# An antibody Fv against a nucleotidyltransferase domain protein

Let's begin with a glutamate. It sits on a target loop just past a helix, and both antibody chains reach for it. Our target is a polymerase beta nucleotidyltransferase domain-containing protein from Actinomycetes, or possibly one domain of it. Every structure and every effect on binding here is a computer model's judgment, with nothing measured.

The target: MYRPLSELMSVSFGPVPVLTDALAGLEGVERAYIYGSWAARYNGEPGLPPADVDVLVVGAPDADAIFDLAEEASRRLRREVNVHRVSAAAWEARTDDPFLTSVRGRPLVRLNLDLEAQ

The starting Fv: VH: QVHLVQSGAEVKKPGASVKVSCKASGYTFTKHEIHWVRQAPGQRLEWMGWILPSFDITRYSQKFQDRVTITRDTSASTAYMELSSLRSEDTAVYYCALVGGRRYSLGFDIWGQGTMVTVSS VL: DIVMTQSPDSLAVSLGERATINCKSSQNLYHSDLQKNALAWYQQKPGQPPKLLFYWVSTRASGVPDRFSGSGSGTDFTLTISSLQAEDVAVYYCHQRLEQPYTFGGGTKVEIK

The two are predicted to dock like this:
Amino acid sequence: MYRPLSELMSVSFGPVPVLTDALAGLEGVERAYIYGSWAARYNGEPGLPPADVDVLVVGAPDADAIFDLAEEASRRLRREVNVHRVSAAAWEARTDDPFLTSVRGRPLVRLNLDLEAQ
Amino acid sequence: QVHLVQSGAEVKKPGASVKVSCKASGYTFTKHEIHWVRQAPGQRLEWMGWILPSFDITRYSQKFQDRVTITRDTSASTAYMELSSLRSEDTAVYYCALVGGRRYSLGFDIWGQGTMVTVSS
Amino acid sequence: DIVMTQSPDSLAVSLGERATINCKSSQNLYHSDLQKNALAWYQQKPGQPPKLLFYWVSTRASGVPDRFSGSGSGTDFTLTISSLQAEDVAVYYCHQRLEQPYTFGGGTKVEIK
Repeated sequence: MYRPLSELMSVSFGPVPVLTDALAGLEGVERAYIYGSWAARYNGEPGLPPADVDVLVVGAPDADAIFDLAEEASRRLRREVNVHRVSAAAWEARTDDPFLTSVRGRPLVRLNLDLEAQ
Repeated sequence: QVHLVQSGAEVKKPGASVKVSCKASGYTFTKHEIHWVRQAPGQRLEWMGWILPSFDITRYSQKFQDRVTITRDTSASTAYMELSSLRSEDTAVYYCALVGGRRYSLGFDIWGQGTMVTVSS
Repeated sequence: DIVMTQSPDSLAVSLGERATINCKSSQNLYHSDLQKNALAWYQQKPGQPPKLLFYWVSTRASGVPDRFSGSGSGTDFTLTISSLQAEDVAVYYCHQRLEQPYTFGGGTKVEIK
């Protein structure tokens, strides 16, 4: 009795490389973060393993492509991936938006999209 | 440094299909959308669709949606555009293109050399 | 579909003179999330793929000479060649990236008079 090693490796692939690979290629994305409980655990806060992965996308990507990306990422990661998109202006402005205030007040994991300015 | 190299010219009869390849080099293949754009002789450029290779996400212009299929082979760093049920008005140069610089610029600054597809009876 | 209309269809200009190419879109190209007008200009010479000149109306692509400039907003856009050179003989296209299908203008052929 033993688990196949390949199955354990598939489950252990983290959201960071999967989401980075997809979002780096998508036009209109300026920045992306993982937030919420997953980011908190990633940064060392104790708690139960998170059931889902919350992703913030800053920019103006194609909306339908973002939904398809979230669906495929959920399938690959075997957890729900929730994507919230905000404009660069909204993210950079000080606003009264309770959601953005909450996101900013907790740990974030910035995805390295490897987007170099020329 | 970033290059898109397309397959050679094709001559087809009406009703046939054509599959044009676009091989990428000089960058990580999954890091760009690949767009397809065609141009009939003496006519304007016409956008056909795109693929995001990493997740195999595609979008098509509604005009072509019933006849075009865009695919990729990540191991070969190659995208493909297949157009079926060809007609004489599909005679055009077919280009692949991408945004090589800042992704949100939305400007196609990298183009393949073009593939002439001639549809004649 | 956003219709892109260029004028004139062709333009003959003496060397060293100003060439002006107009592009009108059927709807406003301002992208509120980017705070930019999603319009690009391309130059195309015979037998070659298009070459990007400008994106976001007026942002110059790499290697584009200073005699080229892009301007406009909303629905009305202009490409200007301040002093036409022999190598500027080409067809010029405007292109919108606001919404799919991403449409091009009909083109303006620039020739030496």

Numbering runs sequentially along each chain. Binder residues carry a VH or VL label, and unlabelled residues belong to the target.

That glutamate is Glu27. It hydrogen-bonds to VH His35, rests against VH Val99 and forms a salt bridge with VL Arg97. Nearby, VH Phe55 lies across the target's helices, touching Val18, Ala22, Leu69, Glu72, Ala73 and Arg76. Each variant is built from, and compared with, the best design so far, which I'll call the working design.

## Around Asp21 and Glu27

We start in CDR-H1 with VH Lys31His. The lysine only grazes Ala24, Gly25 and Asp114. This edit, we note, improves predicted affinity, and it enters the working design. The histidine lies against Asp21 and Ala24 and hydrogen-bonds to Asp21 and Glu116. A compact polar ring probably settles here more readily than a long, flexible chain.

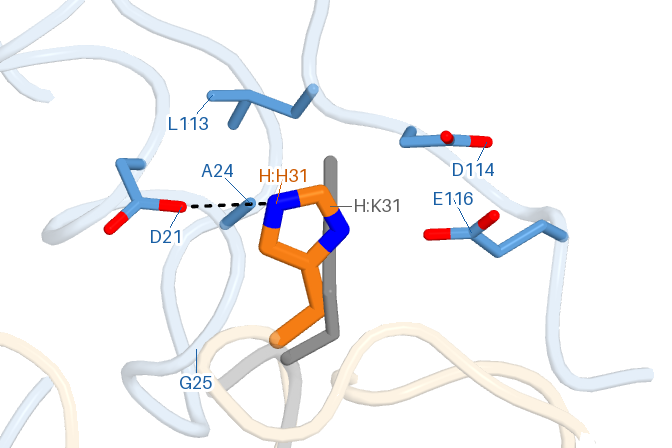
VH Lys31His near Asp21, Ala24 and Glu116, with the old side chain gray, the new one orange and target residues blue. In every panel, a dashed line is a polar contact in that particular model; some don't hold up in repeat predictions, and the text doesn't count them.

In CDR-H3, VH Leu106Phe replaces a leucine that just brushes Glu27 and Gly28. The predicted affinity exceeds that of the working design, so we keep the edit. Phenylalanine rests fully against both residues. Glycine leaves the target's backbone exposed, and a flat ring likely covers it better.

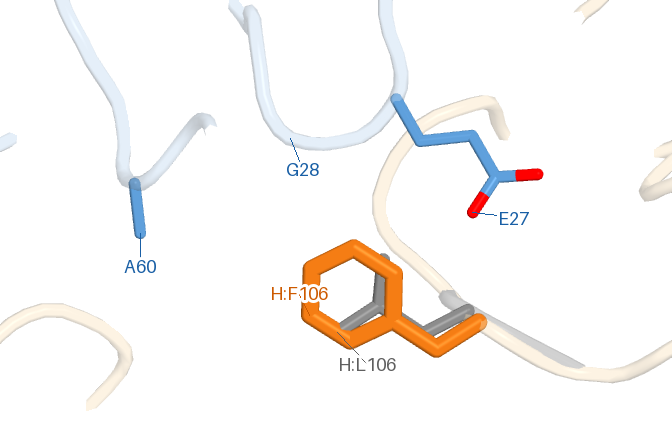
VH Leu106Phe beside target Glu27, Gly28 and Ala60.

Now take VH Ser54Ala in CDR-H2. The serine touches Asp21 and Ala22, and its backbone hydrogen-bonds to Arg76. With this edit, affinity is expected to stay put, and we retain serine. Alanine makes the same contacts, although VH Arg59 loses its salt bridge to Asp62. The hydroxyl seems dispensable.

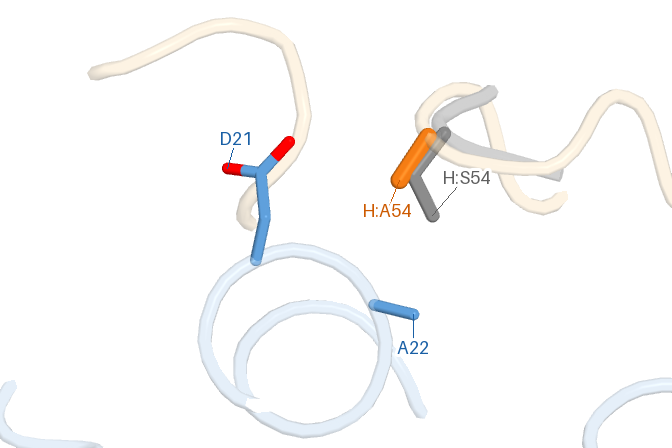
VH Ser54Ala beside target Asp21 and Ala22.

VH Tyr27Met changes a CDR-H1 tyrosine that scarcely reaches Glu116. With methionine on the binder, computed binding is flat, and the working design stands. The new side chain is just as marginal, while VH Ser54 slips off Ala22. This position probably lies too far out to contribute much.

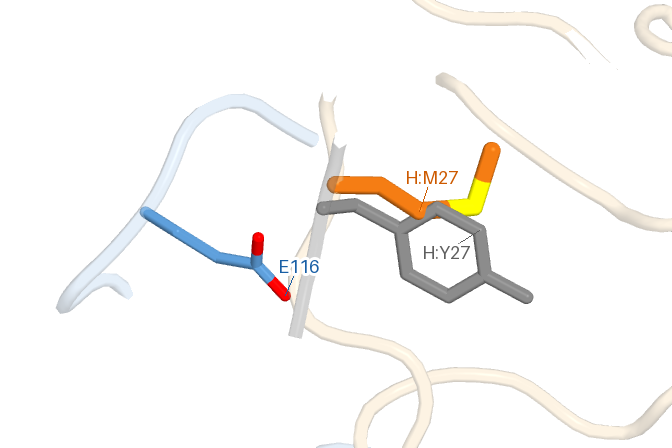
VH Tyr27Met near target Glu116.

## The Glu27 loop and its flanking surfaces

This variant pairs VH Tyr104Ile in CDR-H3 with VL Leu98Glu in CDR-L3. The tyrosine lies against Gly28 and Glu30, while the leucine has no lasting target contact. Engineered into the working design, the pair tightens predicted binding, and both edits go forward.

Isoleucine keeps the tyrosine's partners, and the glutamate finds no stable partner on the target. Elsewhere, VH Arg103 gains a hydrogen bond to the Val29 backbone, and VL Asp33 settles against Ala60. A smaller, branched side chain may help CDR-H3 seat itself, but we can't credit either edit alone.

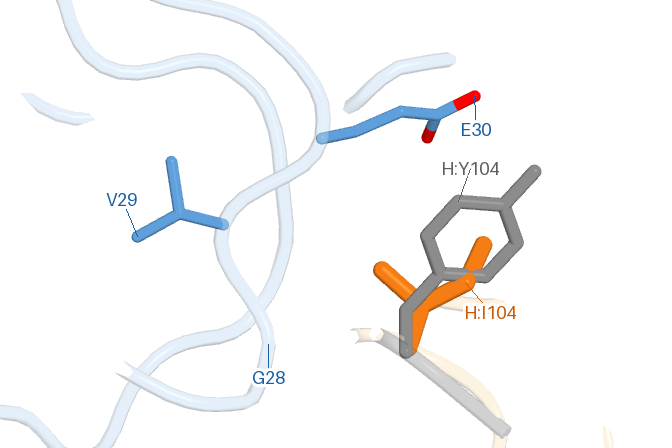
VH Tyr104Ile beside target Gly28, Val29 and Glu30.

Back in CDR-H2, VH Ile57Trp replaces an isoleucine resting on the helical residues Asp68 and Leu69. Note that this edit greatly weakens predicted affinity, so isoleucine stays. Tryptophan keeps those contacts and adds Glu72, but its neighbours pay: VH Trp50 leaves Ala65, VH Leu52 leaves Leu26, and VH Ser54 leaves Ala22. The large ring probably props the loop away from the target.

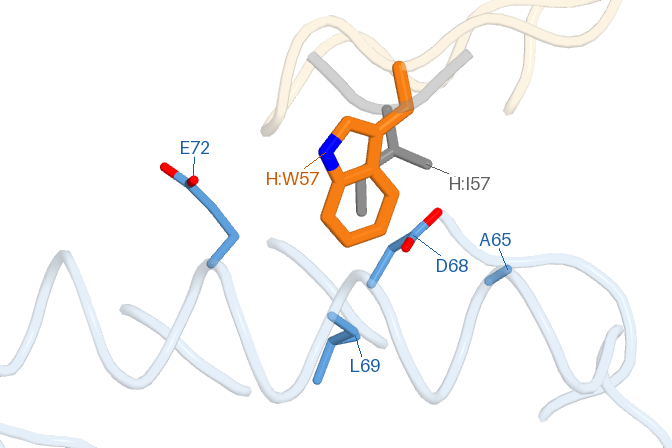
VH Ile57Trp beside target Asp68, Leu69 and Glu72.

Over in CDR-L1 we have VL Asp33Gln. The aspartate touches Ala60 and Ser87 and forms a salt bridge with Arg85. The variant's modelled affinity about equals that of the working design, which we leave alone. Glutamine holds Ala60 and hydrogen-bonds to Arg85, while the Ser87 contact and a hydrogen bond from VL Gln100 to Asp62 disappear. Apparently Arg85 can accept a neutral polar partner.

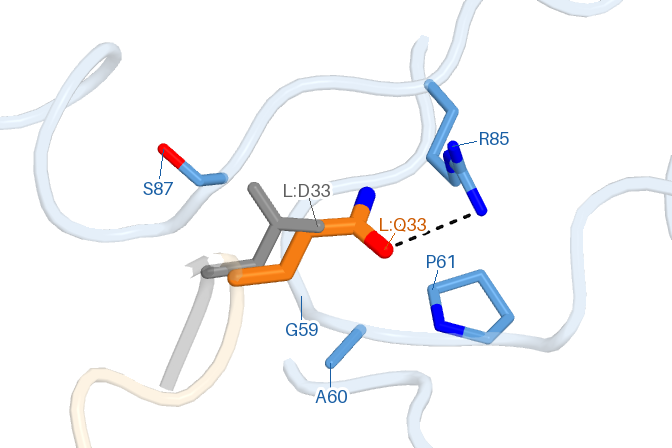
VL Asp33Gln beside target Ala60, Arg85 and Ser87.

Now consider VH Glu33Ile together with VL His31Asn, each in its chain's first CDR. The glutamate lies against Leu26 and Glu27, shares a backbone-to-backbone hydrogen bond with Gly25, and bonds to the backbone of Glu27, near that residue's own negative charge. The histidine skims Ala60. Given both edits, affinity is expected to hold level, and neither is kept.

Isoleucine preserves the packing and the Gly25 bond, and asparagine still skims Ala60. Relief from charge repulsion may offset the lost Glu27 bond and the lost packing of VH Thr30 against Asp21 and VH Leu52 against Leu26. With paired edits, that remains a guess.

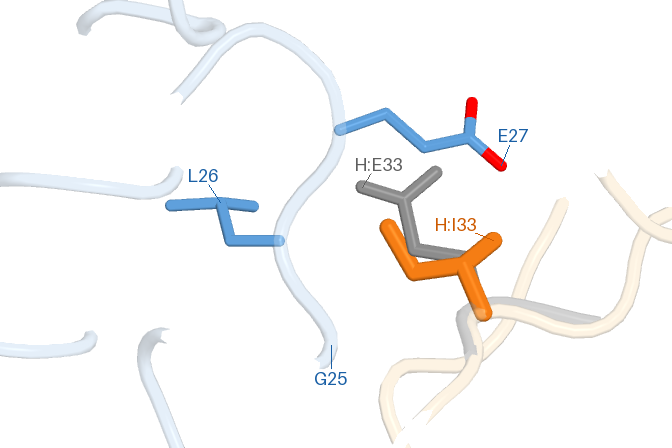
VH Glu33Ile beside target Gly25, Leu26 and Glu27.

Another pair combines VH Ile57Leu with VL Arg97Tyr. The isoleucine sits on Asp68 and Leu69, and the arginine, in CDR-L3, supplies the salt bridge to Glu27. With these on the binder, predicted binding is far down, and we discard both. The Fv adopts a different pose, with the leucine grazing Tyr35, Gly36 and Asp54 and the tyrosine against Leu48 and Pro49. Losing the salt bridge plausibly removes an anchor, though the altered branching at VH position 57 could also matter.

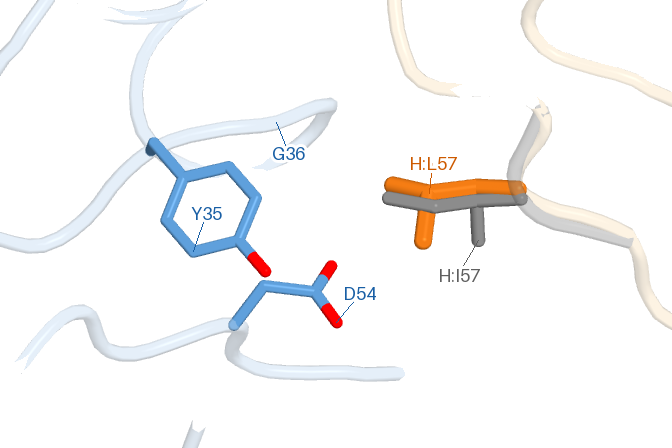
VH Ile57Leu near target Tyr35, Gly36 and Asp54, with the old binder laid onto the new pose.

## The heavy-chain loops and the target's tail

VH Tyr27Leu revisits a tyrosine that now has no persistent target contact. Built into the working design, the edit preserves predicted binding, and we don't adopt it. Leucine also fails to engage. VH Thr28 gains a hydrogen bond to the Ala117 backbone, while VH Thr30 loses its packing with Asp21 and VL Gln100 its bond to Asp62. These shifts may roughly cancel.

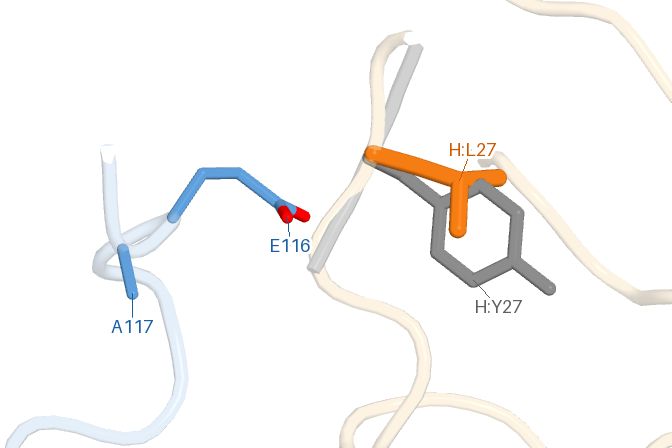
VH Tyr27Leu near target Glu116 and Ala117.

VH Leu52Pro changes the CDR-H2 leucine covering Gly25 and Leu26. Here we note sharply weaker predicted affinity, and leucine stays. The model can't place this variant reliably, so there are no contacts to interpret. Proline restricts the backbone and lacks an amide hydrogen, so it may distort the loop carrying VH Phe55.

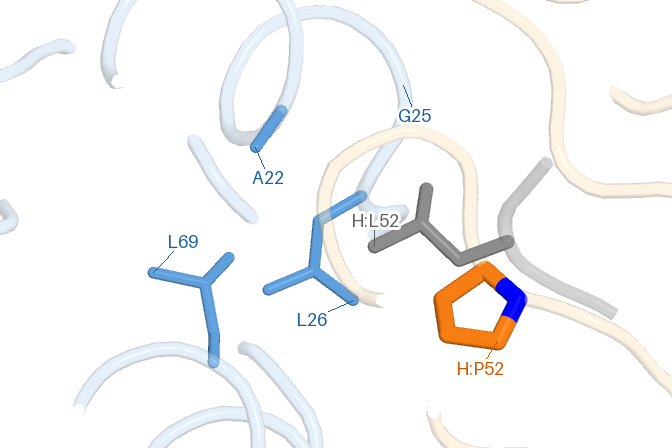
VH Leu52Pro laid onto the earlier design's pose, near target Gly25, Leu26 and Leu69.

VH Phe106Pro replaces the ring lying over Glu27 and Gly28. The computed affinity trails the working design's by a wide margin, so we keep phenylalanine. Proline makes no sustained contact. Although VH Trp50 picks up Leu26, VH His35 loses its packing with Glu27, VL Asp33 leaves Ala60, and VL Gln100 releases Asp62. Proline probably both uncovers the target loop and reshapes CDR-H3.

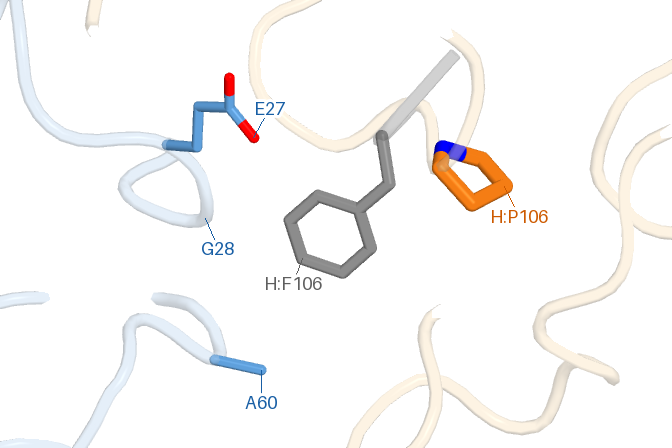
VH Phe106Pro near target Glu27, Gly28 and Ala60.

With VH Ser54Arg we return to the serine tucked against Asp21 and Ala22. In this case affinity is expected to fall steeply, and the edit is dropped. No trustworthy pose emerges to explain why. Since alanine is tolerated, the likely problem is room: arginine may be too big, despite the acidic Asp21 nearby.

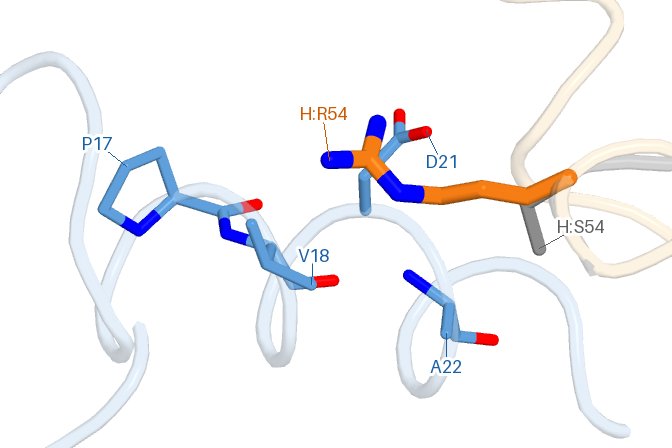
VH Ser54Arg laid onto the earlier design's pose, near target Val18, Asp21 and Ala22.

VH Tyr27Phe removes the hydroxyl from that CDR-H1 tyrosine with no regular target partner. Modelled binding is level with the working design, which keeps tyrosine. Phenylalanine brushes Glu116, Ala117 and Gln118, and VH His31 gains a hydrogen bond to the Leu115 backbone. Meanwhile, VH Thr30 and VH Ser54 lose some packing, and VL Gln100 loses Asp62. Again, the position looks peripheral.

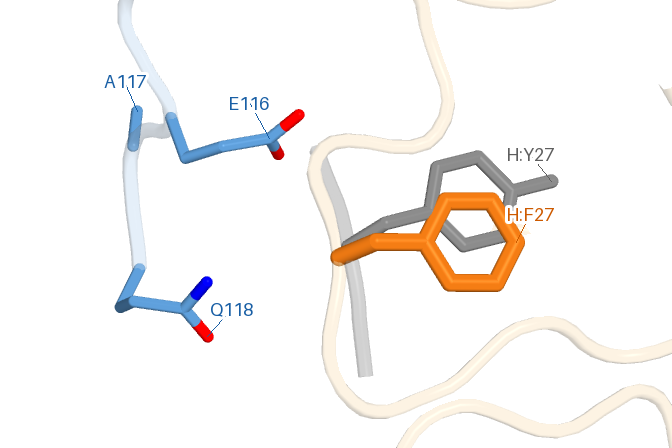
VH Tyr27Phe near target Glu116, Ala117 and Gln118.

VH His31Trp replaces a histidine that now hydrogen-bonds to Asp21 and touches Asp21, Ala24 and Leu115. Introduced into the working design, the edit loosens predicted binding, so histidine remains. Tryptophan keeps those contacts and spreads onto Thr20, Leu113, Asp114 and Glu116, but VH Arg103 loses its salt bridge to Asp114. The larger ring may disturb the target's tail, costing more than the added surface earns.

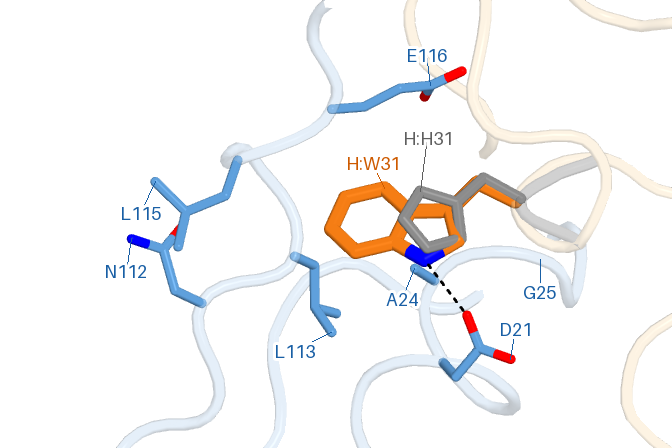
VH His31Trp among target Asp21, Ala24, Leu113 and Leu115.

## The whole interface

The best design overall carries VH Lys31His, VH Tyr104Ile, VH Leu106Phe and VL Leu98Glu. It is predicted to bind far better than the start, and its interface is modelled with confidence.

Its sequence: VH: QVHLVQSGAEVKKPGASVKVSCKASGYTFTHHEIHWVRQAPGQRLEWMGWILPSFDITRYSQKFQDRVTITRDTSASTAYMELSSLRSEDTAVYYCALVGGRRISFGFDIWGQGTMVTVSS VL: DIVMTQSPDSLAVSLGERATINCKSSQNLYHSDLQKNALAWYQQKPGQPPKLLFYWVSTRASGVPDRFSGSGSGTDFTLTISSLQAEDVAVYYCHQREEQPYTFGGGTKVEIK

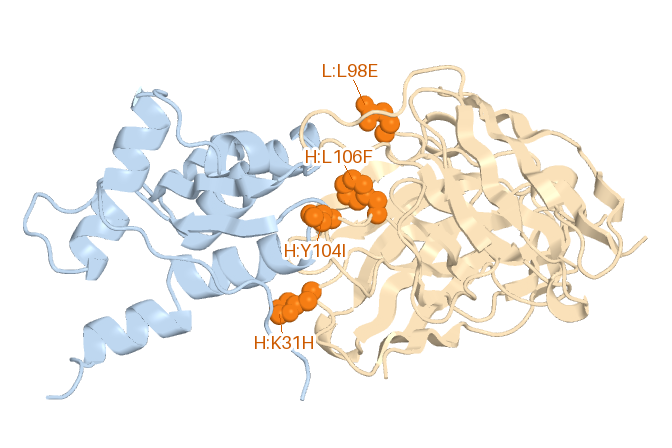
The final complex, with the target pale blue, the binder pale orange and side chains that differ from the start as orange spheres.

So what does this target want? The predictions favor surrounding Glu27 with a positive charge at VL 97, a hydrogen-bonding histidine at VH 35 and a flat aromatic ring at VH 106. Alongside, VH Arg103 links the target's loop and tail, while isoleucine at VH 104 is supported only in combination with glutamate at VL 98.

On the helices, they favor a compact polar ring at VH 31, a small residue at VH 54, and the hydrophobic set of VH Leu52, VH Phe55 and VH Ile57. The case for VH His35, VH Phe55 and VH Arg103 rests on modelled contacts alone. VH 27 is permissive, and VL 33 accepts an acid or an amide opposite Arg85.

They argue against proline at VH 52 or 106, tryptophan at VH 31 or 57, arginine at VH 54 and, less certainly, giving up the Glu27 salt bridge. The favored side chains fill the available space while leaving their neighbours seated.